The starting design was a nanobody lying across strands and loops of its target, the UPF0311 protein FHS83_000717 from Rhizomicrobium. All structures and binding outcomes described here were computed, and none was measured.

Target sequence: MTTPITSRRAVFAAMTGAAAMASIPARAEDGAPGLVFALAATVKIGPSQMPGPTPFGTRNRIPILGGTFEGPNIKGTVLPGGADWQLIRPDGAVTLDADYMIQADDGALIHVHNRAILTGTPGKSDFYLRCTPVFEAPIGKHDWLNKAVFAGAVDVLGPEGVRVRVYKIA

Starting nanobody: EVQLVESGGGQVETGGSLRLSCQASGSTQSRPIMAWFRQRPGKEREFVATISGKDSTATYGSSVKGRFTISRDNAKSTVYLQMNSLKPEDTAVYYCYANQRFRISWGQGTQVTVSS

Computed backbone of the complex, before any changes:
């Protein structure tokens, strides 16, 4: 739009008393991108495999055993064989580093590399578990996964599973 | 969710010893990774020691290695921090920490004060 504000000094002056510039503050918030739901995965996990303390921190590998995923434009299964390579950092935060494959219902194989940060105390306002999944999809129907940045959240479903909710940054 | 309660803090002279305990409670199918952190006056919380859930392998922060020992009693769901040769710079609130996969738990903390 043309800004009616700037080029018309007389109009601008006439509008100033009427709260006419009322709240261009709404435009000041336009800097934050929106989020558009892309998919959610229910991921089955296995028992921790803990090498324990290493020079990088305390390592905890969590096997990925399978699952399903679904979104408005894609659905399918989570393939077994990957894992979440968690690291307890020296400051107590945990990095999550999941690397696995999913398969769309048309047979396409898609690589998922999902990094996350877990910090804060469960049940407190400082609790934080958010992720940045990256996809590598074959060229074709699912190529939109290669052309966007995604953010998400990880929800604990119980001892055997988590849900990963994934949103495109619009 | 694992709930953690620390005990054993107090005041001790330089060169003295204290033993901290952390009782873990709550339902768990596997032993969590356990650790101690501390927050010295005016400083950020820092790592002290960790003990793995499987074979009790321990790692220590450089400032406490050789003086502190982490151990656990799985039957009692308790983790200990034996602190020897204490120095005034060890004065801090000591926090128990548990990681059970996707859940972090912190204890309320116990004060250790080392007087000169």
């Amino acid at each position: 739009m043309t800004t009616p504000i700037t080029s018309r000094r007389a109009v601008f002056a006439a509008m100033t008393g009427a709260a006419a510039m009322a709240s261009i503050p709404a435009r000041a918030e336009d800097g934050a991108p929106g989020l558009v739901f892309a998919l959610a995965a229910t991921v089955k996990i296995g028992p921790s495999q803990m090498p324990g303390p290493t020079p990088f921190g305390t390592r905890n590998r969590i096997p990925i055993l399978g699952g399903t995923f679904e979104g408005p434009n894609i659905k399918g299964t989570v393939l077994p064989g990957g894992a979440d390579w968690q690291l307890i950092r020296p400051d107590g935060a945990v990095t999550l580093d999941a690397d696995y494959m999913i398969q769309a219902d048309d047979g396409a194989l898609i690589h998922v590399h999902n990094r996350a940060i877990l910090t804060g105390t469960p049940g407190k306002s400082d609790f934080y578990l958010r992720c940045t999944p990256v996809f590598e999809a074959p060229i074709g129907k699912h190529d939109w996964l290669n052309k966007a940045v995604f953010a998400g959240a990880v929800d604990v479903l119980g001892p055997e599973g988590v849900r990963v909710r994934v949103y495109k940054i619009a | 969710e694992v709930q953690l309660v620390e005990s054993g803090g107090g005041q001790v002279e330089t060169g003295g010893s204290l033993r901290l305990s952390c009782q873990a409670s709550g339902s768990t199918q596997s032993r969590p990774i356990m650790a101690w952190f501390r927050q010295r006056p005016g400083k950020e919380r820092e790592f002290v020691a960790t003990i793995s859930g499987k074979d009790s392998t321990a790692t220590y922060g450089s400032s406490v290695k050789g003086r502190f020992t982490i151990s656990r009693d799985n039957a009692k769901s308790t983790v200990y921090l034996q602190m020897n040769s204490l120095k005034p710079e060890d004065t801090a609130v000591y926090y128990c920490y548990a990681n059970q996969r996707f859940r972090i738990s912190w204890g309320q903390g116990t004060q250790v004060t080392v007087s000169s």

Residues are numbered sequentially along each chain, without an antibody numbering scheme. The binder's CDR3 covered a largely hydrophobic surface that included target I45, I62, I88 and V94. CDR1 lay against target M50 and I88, CDR2 against target P53, and the framework against the target's turn from P90 to G92.

## Candidate 1: S52L

Binder S52, in CDR2, only grazed target G52 and P53. S52L strengthened the predicted interaction and became the running best. Leucine rested against both residues, probably because its longer nonpolar side chain could cover a proline ring that serine scarcely reached.

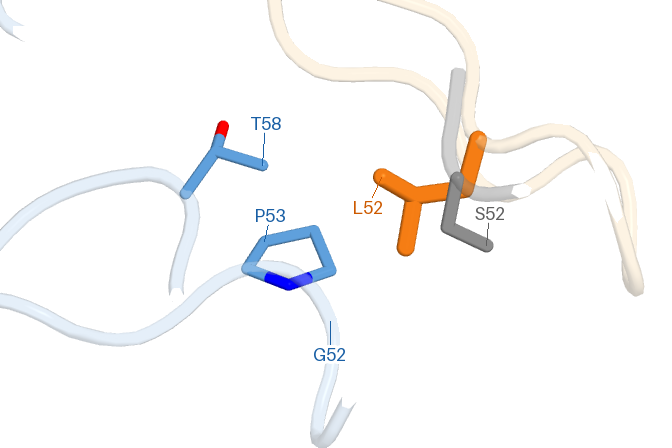
S52L beside target G52, P53 and T58, with the old side chain in gray, the new one in orange and target residues in blue. In every panel, a dashed line is a polar contact in that particular model; a bond that most other predictions lack is treated as absent in the text.

## Candidate 2: R103M

In CDR3, binder R103 leaned on target P122. With R103M, modelled binding stayed about where it was, and the change was not kept. Methionine made the same contact, suggesting that arginine's charge contributed little here.

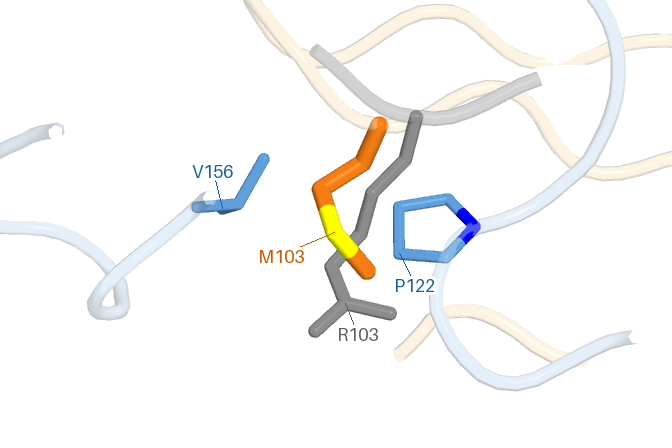
R103M with target P122 and V156.

## Candidate 3: I104H

Binder I104, also in CDR3, sat against target V94 and L118. Under I104H, computed affinity fell steeply. The nanobody could no longer be placed with confidence, so its contacts were unknown, but a polar imidazole was presumably a poor partner for two aliphatic side chains.

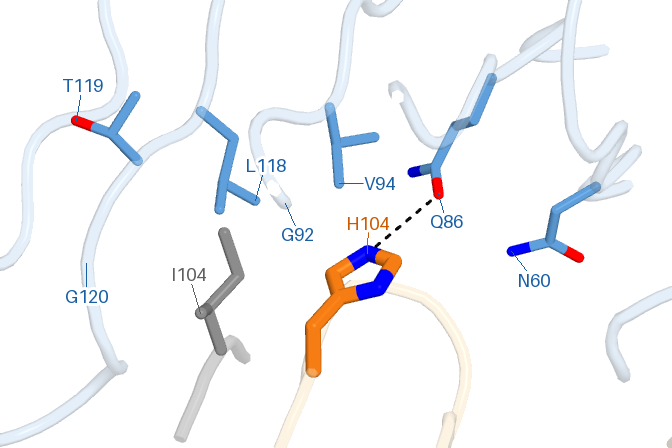
I104H near target V94, L118, T119 and G120.

## Candidate 4: I104V

I104V trimmed one carbon from the same binder isoleucine, the partner of target V94 and L118. It amounted to a large downgrade in predicted binding, and no reliable pose emerged. Since valine is also nonpolar and branched, the site apparently needed isoleucine's reach and shape as well as its hydrophobicity.

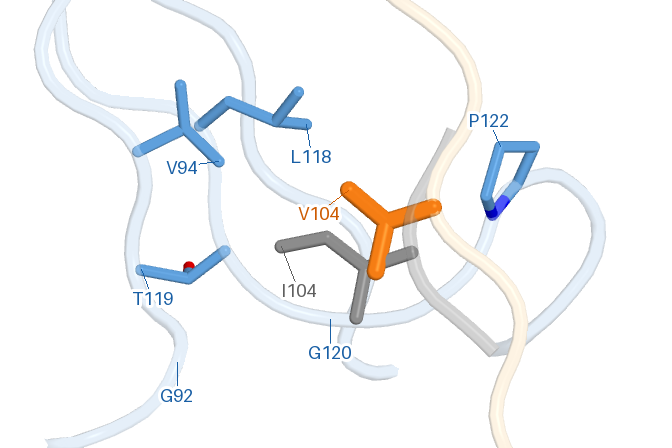
I104V near target V94, L118 and G120.

## Candidate 5: Y97T + R101N

Two CDR3 residues changed together. Binder Y97 had touched target I88 and G92 and hydrogen-bonded to the G92 backbone, while binder R101 had touched target I62 and bonded to the backbones of G46 and P159. With Y97T + R101N, affinity was expected to decrease sharply. No dependable bound arrangement was found. The shorter side chains probably could not reach those backbone partners, though their shares of the loss could not be separated.

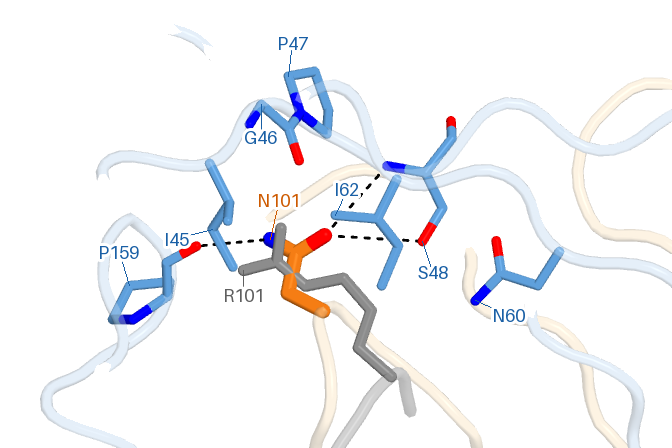
R101N, one change of the pair, with target G46, I62 and P159.

## Candidate 6: R103S

R103S put a small polar residue in place of the binder arginine that met target P122. It strengthened the modelled interaction and joined S52L in the running best. Serine still touched that proline. Elsewhere, binder E1 gained contact with target T121 and a salt bridge to K124, and binder I104 reached target A93. Removing bulk may have let neighbouring parts of the nanobody settle closer, which the long methionine would not have allowed.

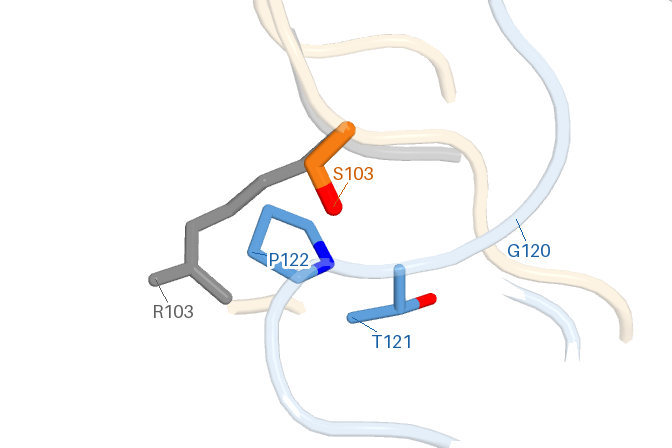
R103S beside target G120, T121 and P122.

## Candidate 7: S103I

The binder's new serine, next to target P122, was exchanged for a branched hydrophobic residue. With S103I, predicted binding got worse. Isoleucine touched target V156 as well as P122, but binder E1 lost its salt bridge and binder I104 lost target A93 and T119. Bulk at 103 seemed to gain a local contact at the expense of the surrounding fit.

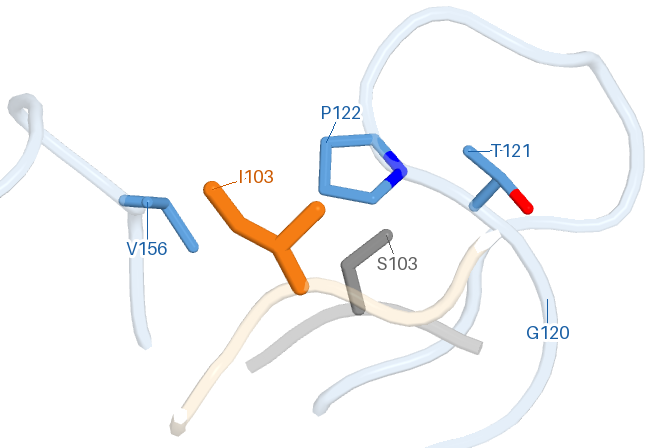
S103I with target G120, T121, P122 and V156.

## Candidate 8: I33V + N99F

Binder I33, in CDR1, contacted target M50, T58 and I88, and binder N99, in CDR3, also met I88. Under I33V + N99F, computed affinity rose, and both changes entered the running best. Valine retained target M50 and I88, while phenylalanine spanned target I88 and V94. Binder T59 regained target P53, and binder R101 added a hydrogen bond to target S48. An aromatic ring plausibly suited this aliphatic patch better than an amide, but neither change was tried alone.

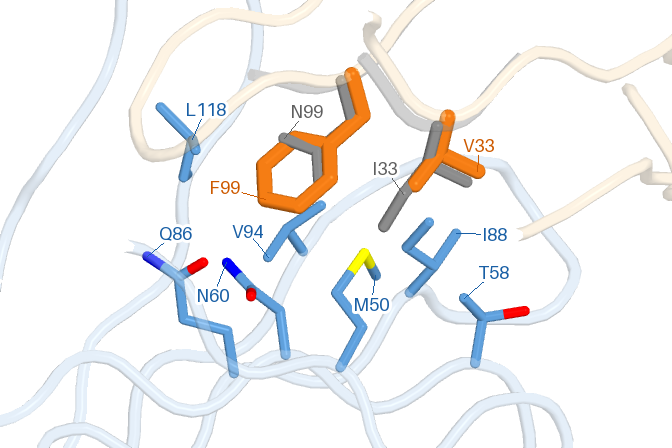
I33V + N99F with target M50, T58, I88 and V94.

## Candidate 9: Y97N + F99H

This pair replaced binder Y97, which met target I88 and G92, and binder F99, which covered target I88 and V94. Y97N + F99H was a severe downgrade in modelled binding. Asparagine made no lasting contact, whereas histidine kept phenylalanine's partners and hydrogen-bonded to target Q86. The binder's links to target K124, S48 and G120 were lost, although binder F37 reached target P90. Losing the tyrosine probably mattered, but the more polar ring at 99 may have contributed.

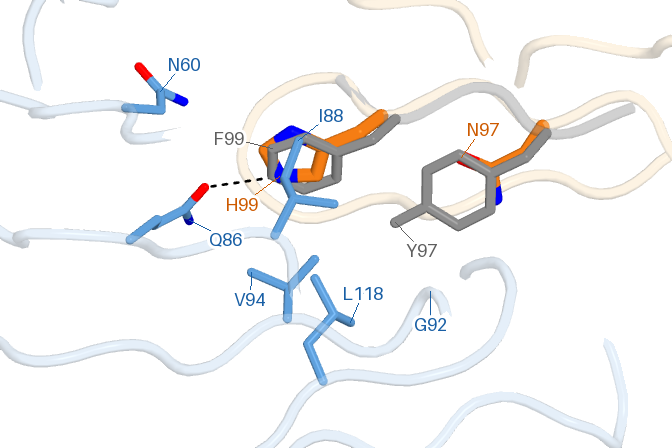
Y97N + F99H with target Q86, I88, G92 and V94.

## Candidate 10: F99L

F99L exchanged the binder's ring over target I88 and V94 for a smaller aliphatic group. Affinity was predicted to decrease. Leucine kept both partners and binder V33 gained target N60, but other CDR3 residues lost target S48, V156 and A93. The broad, flat ring may have helped hold the rest of the loop in position.

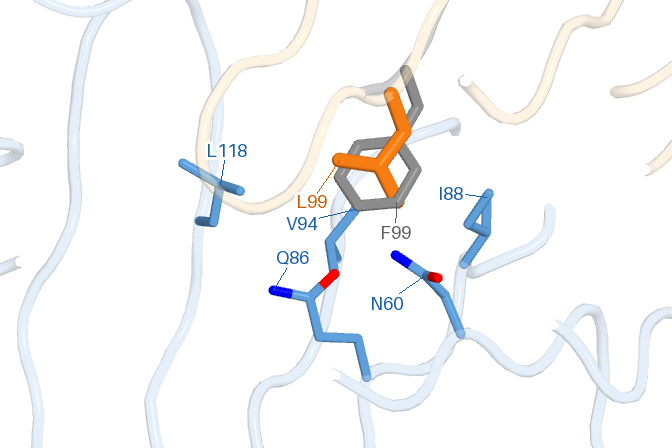
F99L near target N60, I88 and V94.

## Candidate 11: F99Y

F99Y added a hydroxyl to the same ring over target I88 and V94. It weakened the computed interaction. Tyrosine kept those contacts, reached target L118 and hydrogen-bonded to target Q86. However, binder R101 lost its bonds to target Q86 and S48 while gaining I45, and binder E1 lost its salt bridge. Accommodating the hydroxyl apparently disturbed more than the new bond repaid.

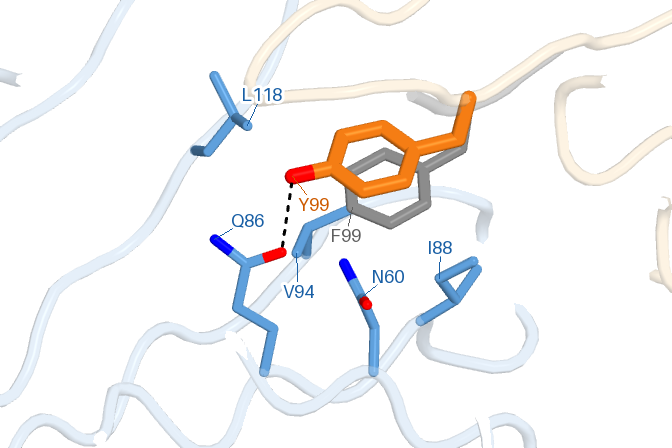
F99Y with target Q86, I88, V94 and L118.

## Candidate 12: Y97I

Here binder Y97, which lay on target I88 and bonded to the G92 backbone, changed alone. With Y97I, predicted binding got much worse, and no trustworthy pose remained. Isoleucine is shorter and has no hydroxyl, so the position probably depended on tyrosine's ring, its hydrogen bond or both.

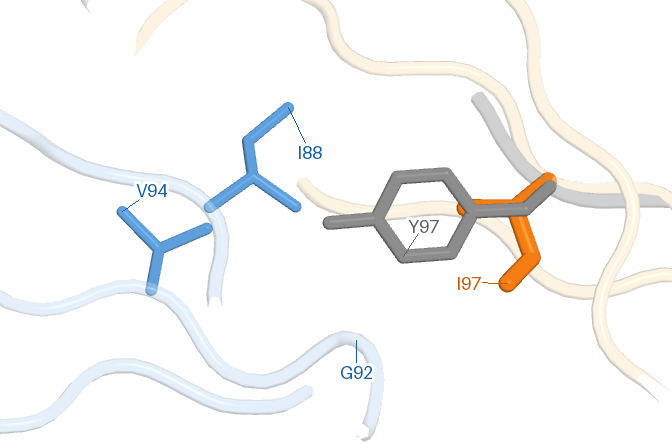
Y97I laid onto the earlier design's pose, with target I88, G92 and V94.

## Candidate 13: R101N

Binder R101 touched target I62 and hydrogen-bonded to target G46, P159 and S48, while its own backbone bonded to target Q86. Under R101N, modelled affinity moved downward. Asparagine merely brushed target V156 and P159, and binder F102 and I104 lost target I62 and A93, respectively. Arginine's length and multiple donors seemed necessary to bridge the two target loops.

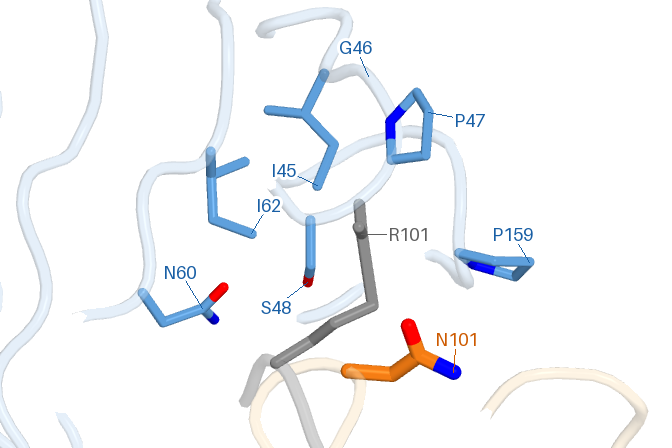
R101N with target G46, S48, I62 and P159.

## Candidate 14: T59L

Binder T59, in CDR2, rested on target P53. T59L was roughly neutral for predicted binding and was not kept. Leucine met the same proline and nothing more, so the extra hydrophobic bulk apparently found little to cover.

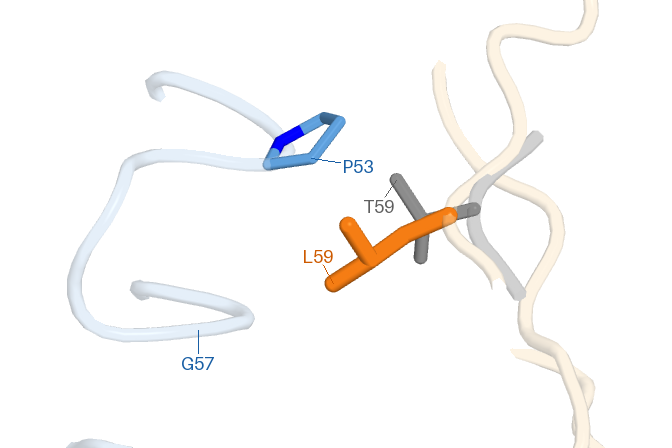
T59L beside target P53 and G57.

## Candidate 15: P32L + F102Y

Binder P32, in CDR1, had no persistent target contact, while binder F102, in CDR3, sat among target I45, I62, L96, V156 and V162. With P32L + F102Y, affinity was expected to stay about level, and the running best stood. Leucine remained out of steady contact, and tyrosine kept all the ring's partners. Binder R101 gained target I45 but lost its bond to S48. The pocket seemed to accept either aromatic residue.

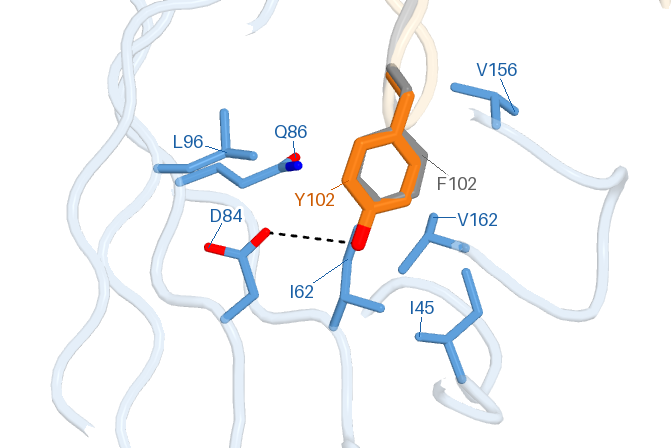
F102Y among target I45, I62, L96, V156 and V162.

## Candidate 16: M34Y + F102Y

The same change in the target's hydrophobic pocket was paired with one at binder M34, a CDR1 residue without a stable target partner. M34Y + F102Y left the computed interaction essentially unchanged and was not retained. Binder Y34 found no steady contact either. Binder Y102 kept the pocket contacts and hydrogen-bonded to target D84, while binder R101 again lost target S48. The new bond may only have offset that loss or the cost of shedding water.

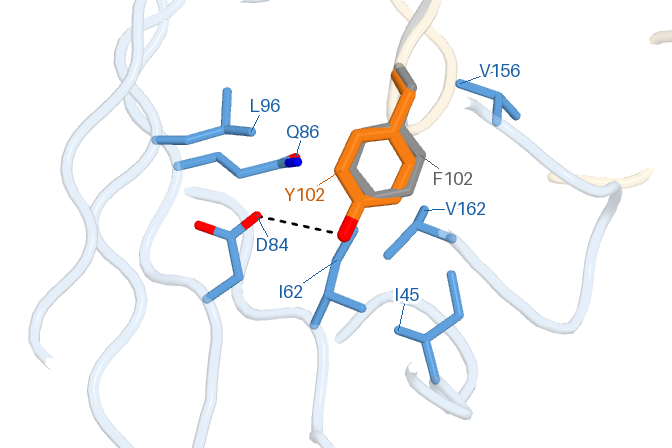
F102Y with target I62, D84, Q86 and L96.

## Candidate 17: F99L + R101G

These changes removed the binder's ring over target I88 and V94 and the arginine side chain that reached target G46, S48, I62 and P159. With F99L + R101G, predicted binding got worse. Leucine kept the ring's partners, but glycine retained only the backbone bond to target Q86. Binder F102 traded target V156 for D84 and L129, and the links to target K124 and A93 disappeared. Both changes plausibly contributed, since single changes at each position had also been unfavourable.

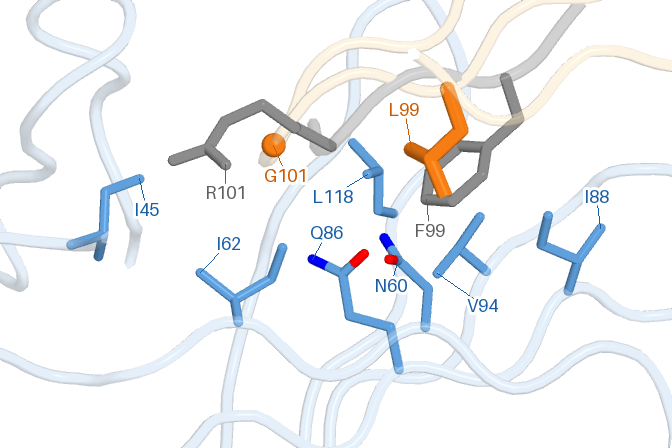
F99L + R101G with target I62, Q86, I88 and V94.

## The resulting design

The best design overall was candidate 8, carrying I33V + S52L + N99F + R103S. Its predicted binding was far better than that of the starting design, although the interface was modelled with only moderate confidence.

Final nanobody: EVQLVESGGGQVETGGSLRLSCQASGSTQSRPVMAWFRQRPGKEREFVATILGKDSTATYGSSVKGRFTISRDNAKSTVYLQMNSLKPEDTAVYYCYAFQRFSISWGQGTQVTVSS

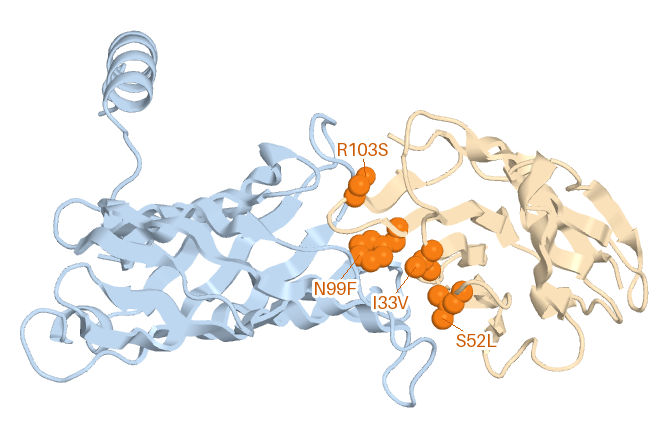
The final complex, with the target in pale blue, the binder in pale orange and the side chains changed from the start as orange spheres.

Against this target, the predictions favoured a CDR3 that fitted the hydrophobic strands closely and hydrogen-bonded to the backbone around them. On the binder, that meant tyrosine at 97 to reach target G92, phenylalanine at 99 over target I88 and V94, arginine at 101 between the target's G46 and P159 loops, and isoleucine at 104 against target V94 and L118. At binder 102, either phenylalanine or tyrosine filled the pocket, and nothing else was tried. Around this core, the predictions favoured leucine at 52 against target P53 and a small serine at 103. Valine at 33 was carried along without a separate test.

The changes to avoid, by these predictions, were shortening binder 97, 101 or 104, placing a more polar ring at 99 or histidine at 104, replacing the ring at 99 with leucine, and restoring bulk at 103. An added contact or hydrogen bond brought no predicted gain when the neighbouring interactions gave way.